User: The target is the dUMP-forming dCTP deaminase from Cytophaga hutchinsonii: MILSGLEIKDKLGSDIVIEPYDDSRLNPNSYNLRLHNELLVYDNNELDMKKPNTASPLIIPEEGLLLETGKLYLGRTIEYTESHNYVPMLEGRSSIGRLGLFVHVTAGFGDVGFCGFWTLEIFCVHPIRVYPGVEICQIFYHTIEGKYENYKSGKYQHNKGIQPSLLYKDFEK

The starting antibody Fv is: VH: EVQLVESGGGLVKPGGSLRLSCAASGYTFDKVYMHWVRQAPGKGLEWIGYILVKSGRSHYNEKFKTRFTISVDKAKNSAYLQMNSLRAEDTAVYYCTRKDVTKKGLEYWGQGTLVTVSS VL: DIQMTQSPSSLSASVGDRVTITCRASEDLYGYLAWYQQKPGKVPKLLIYDASKLQTGVPSRFSGTGSGTDYTLTISSLQPEDVATYFCQQDVDPSNTFGQGTKLEIK

Predicted starting complex, target first:
């Protein structure tokens, strides 16, 4: 089952944390999260899944930044979230997607117990000007059935910034 | 009316421990953050940490994380600050303050309790 | 952590003057900035939240402006009871950092 927006609000301070919180971003079945002004762009056009690919910061100014097609931008949410006893999930918003701006979220199907800022994978099919603070995605919460393990020490727990891929660590035995 | 009353301050020697209390009244003690903030004499405000009353989860300023612990007792409508390994620089007035989980800013403050750490 | 720097550290002004106090953050706050007033011998009091929204019961001579990393508290016509230390505070992440304070005195 998915929590309604009223149930998300009722769970604030217990199983759900959203900071900063504002009622204006609460939807009937989700909560809108906003884009932080910092992006990362991988330094090289060719990436290797076995290597720690380096990335450089890029700041979205208040007047907006024109994103280029064919590039991956890593962003993060402004909001810090916690999810306990519920599976957090992020999805893009239809208004954003209809501009050809696509947001995949790192672990868009999140684990119970995740705490932190969400890393966003952003790309576009037309050059698009983006602005800091835009409500770029939404979070919603599923109930989970059965015994489960909490996300306590995963690669991304309590992250404070944008986290590039750590896949290369899976090849380090 | 919302009221917060700190107690438990006093004189303590370096290396000692002290437990501060914050008694809350005038609201339902559940969907709030209870913060601790301190102010050394003649200095500014320094955030220590908060606790989510309903869940009991807490977050700390890294400066204090190893020595200070925030807790709640829902039955007594109270929050606590346990301070260990106290140092002279911990001499300050300690405030409890609350924030509703849906609101912004620290709306309600206690009167503060003075902690003096000296030999 | 987000660093918060206030300017000036102290100032003196006359009753009726327009007073401004600034707060600069090391990162964008997205408007999540609060201002507090602490009168001598009193506890802090919330004045402004969300950069510009006046807390209930605060006189309209107080106002807040700003965005991004730069925020300003303004007192349009200084009154004798406004003698206090003023603090900004970011509220955009769990760490809740305060500025160092600005002491305001009457000449």
């Amino acid at each position: 089952m998915i929590l309604s927006g009223l149930e998300i609000k009722d769970k604030l301070g217990s199983d759900i944390v959203i900071e900063p919180y504002d009622d204006s971003r609460l939807n009937p079945n989700s909560y809108n999260l906003r884009l932080h002004n910092e992006l990362l762009v991988y330094d090289n056009n060719e990436l290797d899944m076995k290597k720690p690919n380096t990335a450089s910061p890029l700041i979205i100014p208040e007047e907006g930044l024109l994103l280029e097609t064919g590039k991956l931008y890593l962003g993060r949410t402004i909001e810090y979230t916690e999810s306990h006893n519920y599976v957090p999930m992020l999805e893009g918003r239809s208004s954003i997607g209809r501009l050809g701006l696509f947001v995949h979220v790192t672990a868009g199907f999140g684990d119970v117990g995740f705490c932190g800022f969400w890393t966003l994978e952003i790309f576009c099919v037309h050059p698009i000007r983006v602005y800091p603070g835009v409500e770029i995605c939404q979070i919603f919460y599923h109930t989970i059935e059965g015994k489960y393990e909490n996300y306590k020490s995963g690669k991304y727990q309590h992250n404070k910034g944008i986290q590039p891929s750590l896949l290369y660590k899976d090849f380090e035995k | 009316e919302v009221q917060l009353v700190e107690s438990g301050g006093g004189l303590v020697k370096p290396g000692g421990s002290l437990r501060l209390s914050c008694a809350a009244s005038g609201y339902t003690f559940d969907k709030v953050y209870m913060h601790w903030v301190r102010q050394a004499p003649g200095k500014g405000l320094e955030w220590i940490g908060y606790i989510l009353v309903k869940s009991g989860r807490s977050h700390y300023n890294e400066k204090f994380k190893t020595r200070f612990t925030i807790s709640v007792d829902k039955a007594k409508n109270s929050a606590y600050l346990q301070m260990n390994s106290l140092r002279a620089e911990d001499t300050a007035v300690y405030y409890c303050t609350r924030k509703d989980v849906t609101k912004k800013g620290l709306e309600y403050w206690g009167q503060g309790t003075l902690v003096t750490v000296s030999s | 952590d987000i660093q918060m720097t206030q300017s000036p550290s102290s100032l003196s002004a006359s009753v009726g003057d327009r007073v401004t106090i600034t707060c600069r953050a090391s990162e964008d706050l997205y408007g999540y900035l609060a201002w507090y007033q602490q009168k001598p011998g009193k506890v802090p009091k919330l004045l402004i939240y969300d950069a510009s929204k006046l807390q209930t019961g605060v006189p309209s001579r107080f106002s807040g402006t700003g965005s991004g990393t730069d925020y300003t508290l303004t007192i349009s016509s200084l009154q004798p009871e406004d003698v206090a230390t003023y603090f900004c505070q970011q509220d955009v992440d769990p760490s809740n950092t305060f500025g160092q304070g600005t002491k305001l005195e009457i000449k």

Where does it sit?

Model: All structures and outcomes here come from computer prediction, not measurement. I number each chain sequentially, marking heavy-chain residues H: and light-chain residues L:, and leaving target residues unprefixed. The heavy chain covers K9 to S14, E19 to D22 and Y80 to H84. The light chain meets P20, R25, R34, H36, N37, I78 and Y80. Each round is compared with the parent, the best design so far.

User: What does N to Y at position L:96 do?

Model: It is expected to help, so this design becomes the parent. The asparagine in CDR-L3 has no steady target contact, whereas tyrosine hydrogen-bonds to E19. A ring may fill this space better, and a like-charge approach between L:D91 and E19 also disappears. L:S67 loses its bond to E62.

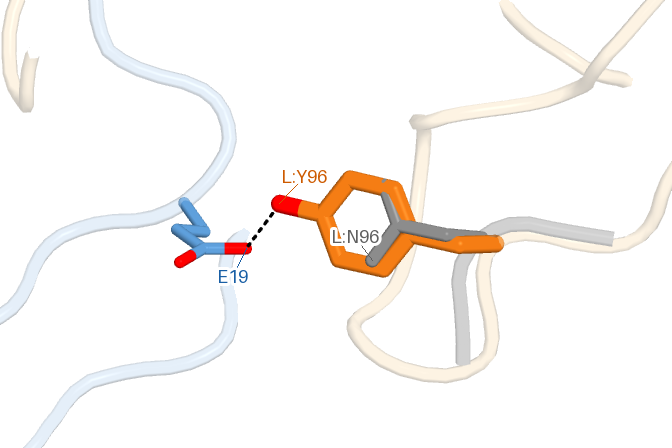
N to Y at position L:96 beside E19, with the old side chain gray, the new one orange and the target blue. Each close-up shows one of several predicted models, with close polar atoms joined by dashes; the text goes by what most predictions agree on, which may be fewer bonds.

User: And Y to L at position H:33?

Model: That is expected to hurt, and the parent stays. This CDR-H1 tyrosine lies against E19 and hydrogen-bonds to it. Leucine hardly reaches E19, and H:L52 loses contact with G13. The shorter side chain probably leaves this patch less snug.

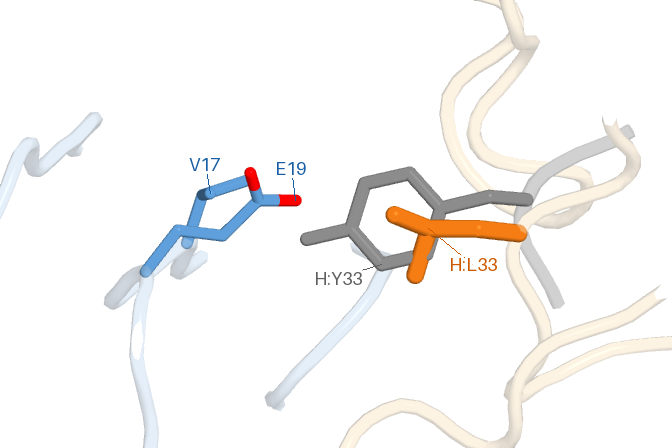
Y to L at position H:33, with V17 and E19.

User: How about E to H at position L:27?

Model: No real change is expected, so it is not kept. The CDR-L1 glutamate only grazes H36 and the histidine only grazes E38, suggesting a peripheral position.

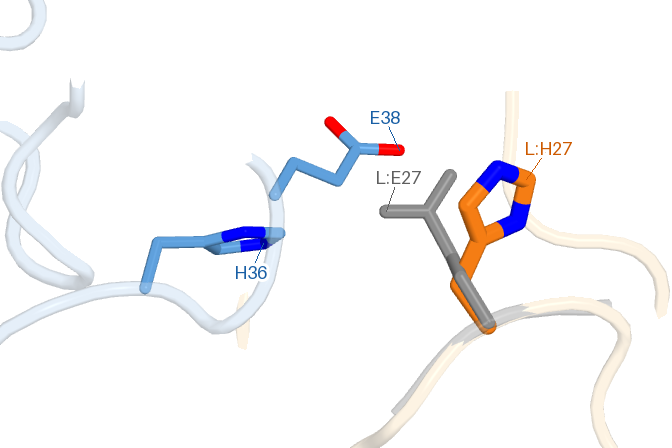
E to H at position L:27, with H36 and E38.

User: What about E to Q at position H:107?

Model: This substitution is expected to help and joins the parent. Neither side chain at this CDR-H3 position touches the target steadily, though L:S67 regains its bond to E62. Removing a negative charge might suit this largely acidic site, but local contacts don't explain the gain.

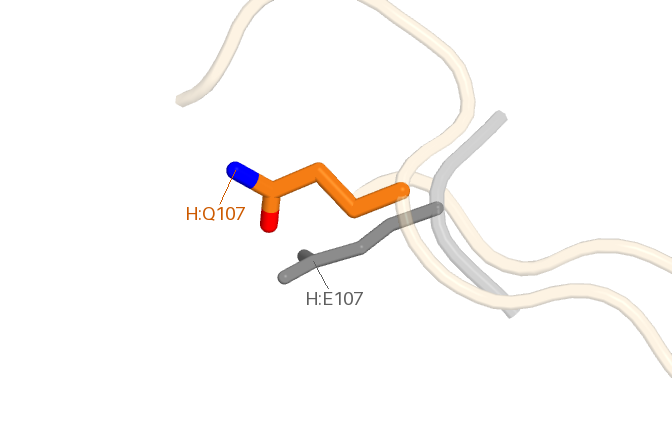
E to Q at position H:107, with no target residue close enough to draw.

User: What happens with V to K at position H:101?

Model: It is expected to hurt badly and is dropped. The CDR-H3 valine nestles against L12 and G13. With lysine, the prediction gives no reliable placement, so the new contacts are unknown. A long, charged side chain plausibly fits poorly where a compact, nonpolar one sits.

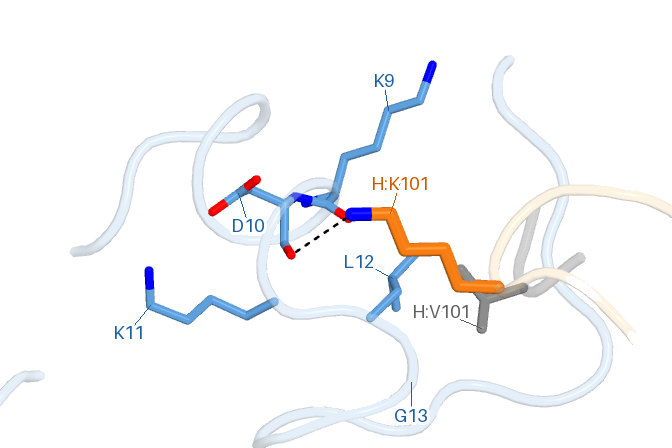
V to K at position H:101, with K9 through G13.

User: And V to I at position L:92?

Model: This is expected to hurt a great deal, so valine stays. In CDR-L3 it just brushes E19, P20 and I78, while isoleucine presses against P20 and I78. L:Y32 gains packing with R34 but loses its hydrogen bond to D22, and L:Y30 loses one to N37. The extra methyl group may disturb the neighbouring CDR-L1.

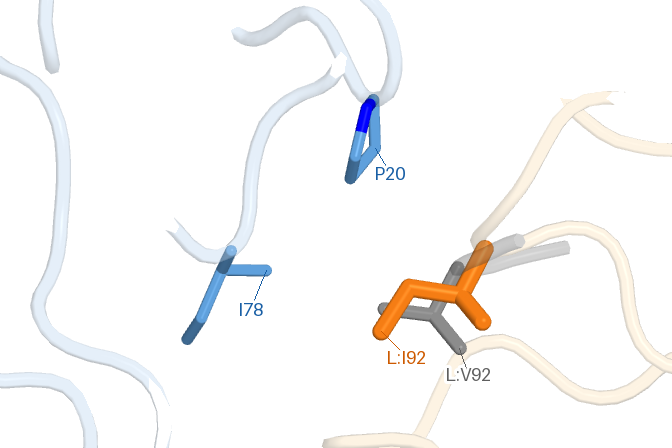
V to I at position L:92, with P20 and I78.

User: What about Y to E at position L:32 together with D to E at position L:91?

Model: The pair is expected to help, and both enter the parent. In CDR-L1, L:Y32 rests on P20 and hydrogen-bonds to D22, R25 and R34. Glutamate keeps the P20 contact and forms salt bridges with both arginines, a natural charge match. L:91 only skims P20 either way. H:Y50 gains packing and a hydrogen bond with E19, while H:K104 loses a bond to the Y21 backbone and nears the like-charged R25. The salt bridges are a plausible cause, but this round cannot divide the credit.

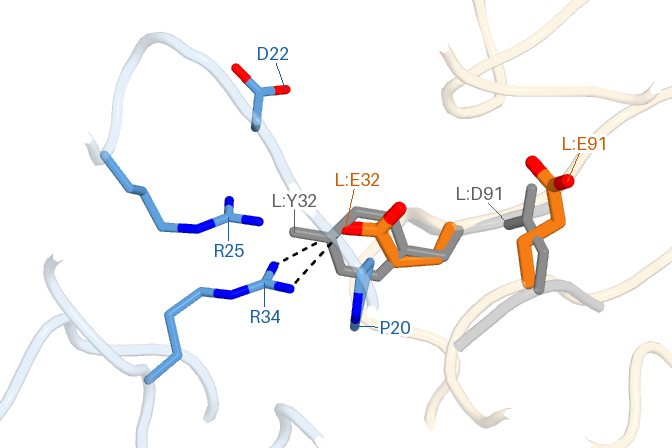
Y to E at position L:32 and D to E at position L:91, with P20, D22, R25 and R34.

User: How does H to Q at position H:59 fare?

Model: The expected effect is neutral, and the parent stands. The CDR-H2 histidine lies against Y80 and hydrogen-bonds to Y80 and E82. Glutamine keeps only the Y80 bond, so the ring and the E82 bond appear dispensable.

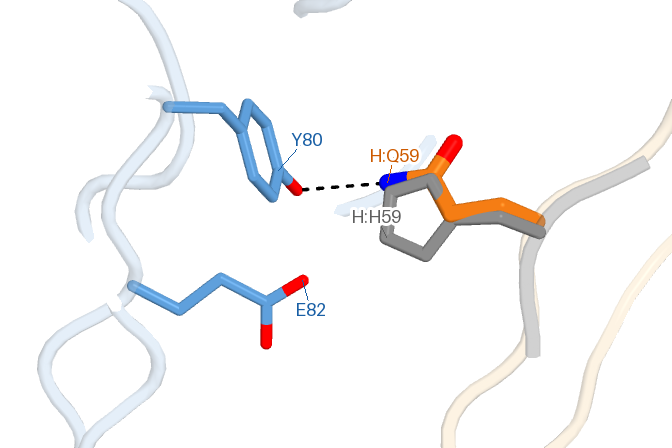
H to Q at position H:59, with Y80 and E82.

User: And Y to H at position L:96?

Model: Little difference is expected, and tyrosine remains. Histidine loses the E19 hydrogen bond and makes no steady target contact. That bond alone therefore seems unlikely to explain tyrosine's advantage over asparagine.

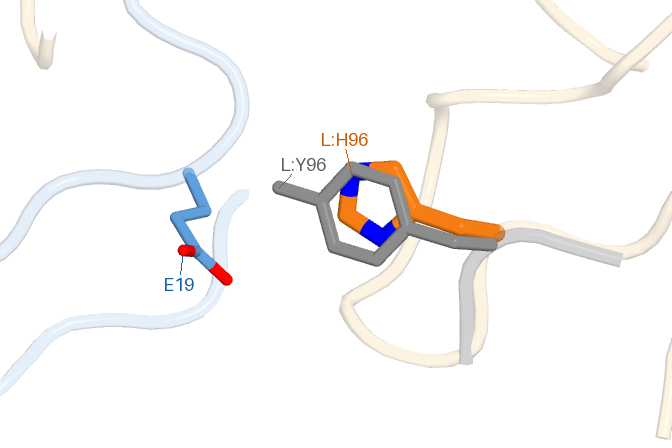
Y to H at position L:96, with E19.

User: What does Y to F at position L:30 do?

Model: It is expected to leave things about level, so the parent is unchanged. This CDR-L1 tyrosine contacts H36, I78, P132 and G133, and hydrogen-bonds to the side chain and backbone of N37. Phenylalanine gives up those bonds but lies against H36, N37 and I78. The ring seems to matter more than the hydroxyl.

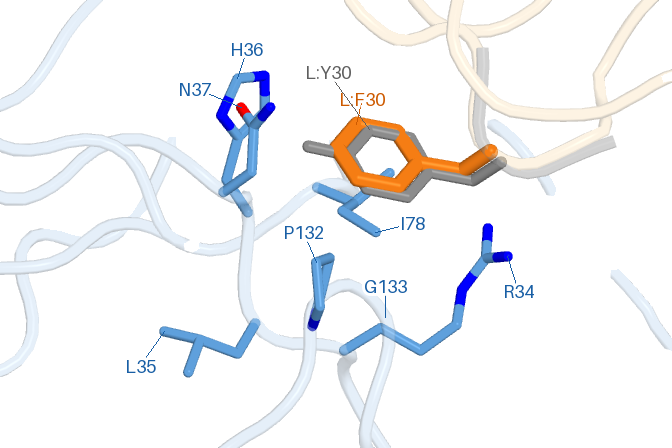
Y to F at position L:30, with R34 through N37, I78, P132 and G133.

User: What about K to S at position H:54 with E to F at position L:32?

Model: Together they are expected to hurt severely, and neither is kept. Serine in CDR-H2 preserves lysine's contact with S14 and adds a bond to the G13 backbone. Phenylalanine touches P20 and R34 but cannot form the arginine salt bridges, and H:Y50 lets go of E19. New links from H:K99 to E19 and H:R57 to H158 apparently don't compensate. This round alone cannot assign the blame.

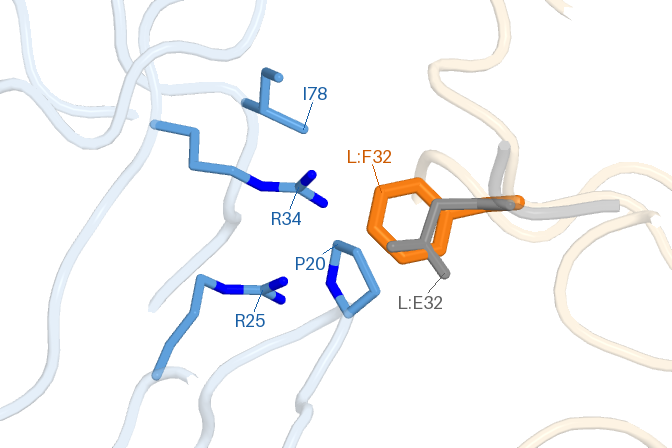
E to F at position L:32, with P20, R25, R34 and I78.

User: And Y to D at position L:30 with D to N at position L:50?

Model: This combination is expected to hurt heavily and is set aside. Aspartate at L:30 gains a salt bridge with R34 and still touches I78, but loses H36, N37, P132 and G133. In CDR-L2, asparagine replaces a like-charge approach to D22 with a hydrogen bond. That looks favorable, so I suspect the missing ring, though the two effects aren't separated.

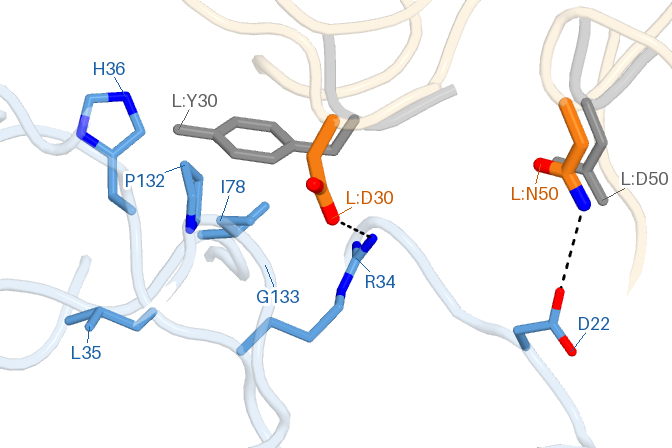
Y to D at position L:30 and D to N at position L:50, with D22, R34 through H36, I78, P132 and G133.

User: What about E to F at position L:32 alone?

Model: By itself it is expected to hurt sharply, so glutamate stays. Phenylalanine keeps the P20 contact but loses both salt bridges. The arginines appear to need a polar partner, which tyrosine and glutamate each supply. This substitution could account for the earlier pair's loss without any contribution from H:54.

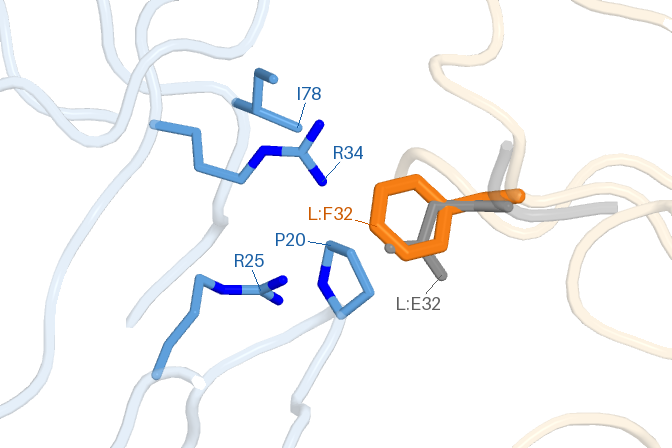
E to F at position L:32, with P20, R25, R34 and I78.

User: How about S to V at position H:55?

Model: It is expected neither to help nor to hurt, and is not carried forward. The CDR-H2 serine lightly touches G13 and S14, while valine sits more firmly on S14. H:Y33 loses its E19 hydrogen bond, which hints that its ring may matter more than that bond.

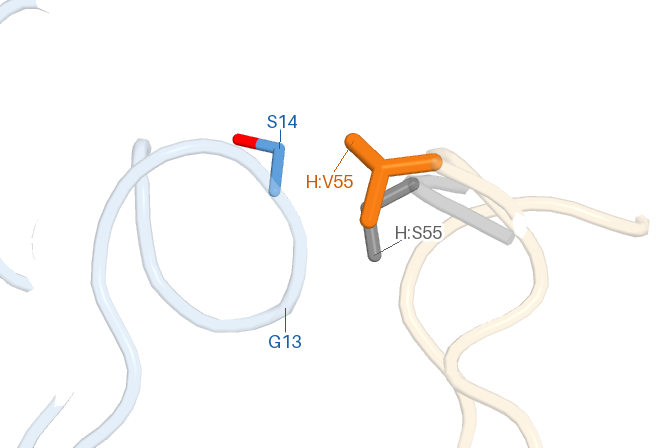
S to V at position H:55, with G13 and S14.

User: And Y to W at position H:50 with E to M at position L:32?

Model: The two are expected to hurt considerably, so the parent holds. Tryptophan in CDR-H2 loses tyrosine's packing and hydrogen bond with E19, though H:K99 gains a salt bridge there. Methionine keeps the P20 contact but leaves R25 and R34 without their salt bridges. That resembles the phenylalanine result, although tryptophan may share the blame.

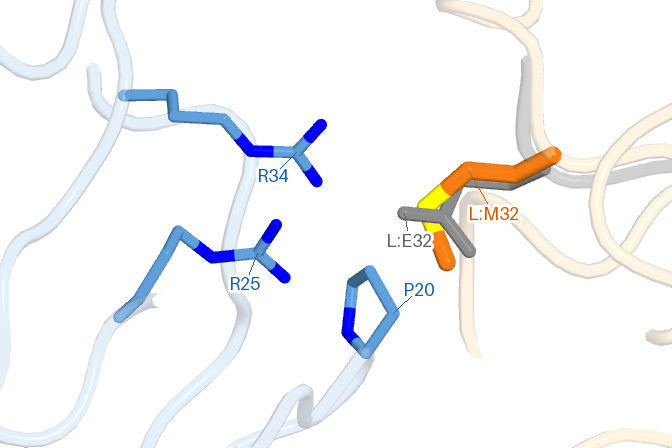
E to M at position L:32, with P20, R25 and R34.

User: Which design comes out best, and what does this target want?

Model: The best carries N to Y at position L:96, E to Q at position H:107, Y to E at position L:32 and D to E at position L:91. It is predicted to be far better than the start, with a confidently modelled interface.

Its sequence is: VH: EVQLVESGGGLVKPGGSLRLSCAASGYTFDKVYMHWVRQAPGKGLEWIGYILVKSGRSHYNEKFKTRFTISVDKAKNSAYLQMNSLRAEDTAVYYCTRKDVTKKGLQYWGQGTLVTVSS VL: DIQMTQSPSSLSASVGDRVTITCRASEDLYGELAWYQQKPGKVPKLLIYDASKLQTGVPSRFSGTGSGTDYTLTISSLQPEDVATYFCQQEVDPSYTFGQGTKLEIK

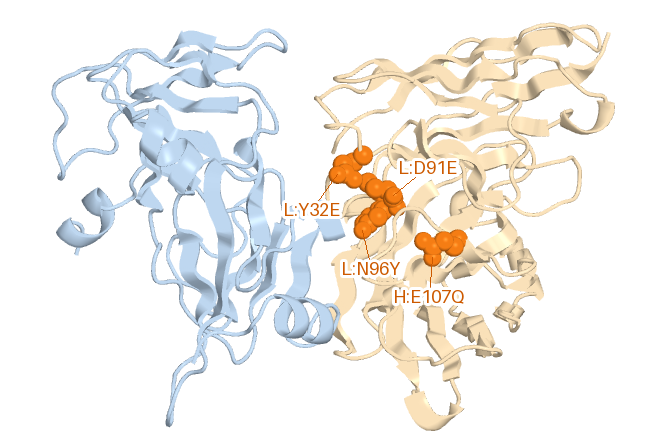
The final complex, with the target pale blue, the binder pale orange and side chains that differ from the start as orange spheres.

The predictions favor a polar partner for R25 and R34 at L:32, with glutamate in the best design, and an aromatic ring at L:30 against H36 and I78. Around E19, they favor tyrosine at H:33 and tyrosine or histidine at L:96, with H:Y50 also in contact. Compact valines suit H:101, beside L12, and L:92, beside P20 and I78, while neutral glutamine is preferred to glutamate at H:107. H:K31 and H:K104 form salt bridges with D10 and D22, though neither is varied here. L:27, H:55 and H:59 tolerate the substitutions tried.

The predictions argue against a nonpolar residue at L:32, lysine at H:101, extra bulk at L:92, leucine at H:33 and, less certainly, losing the ring at L:30.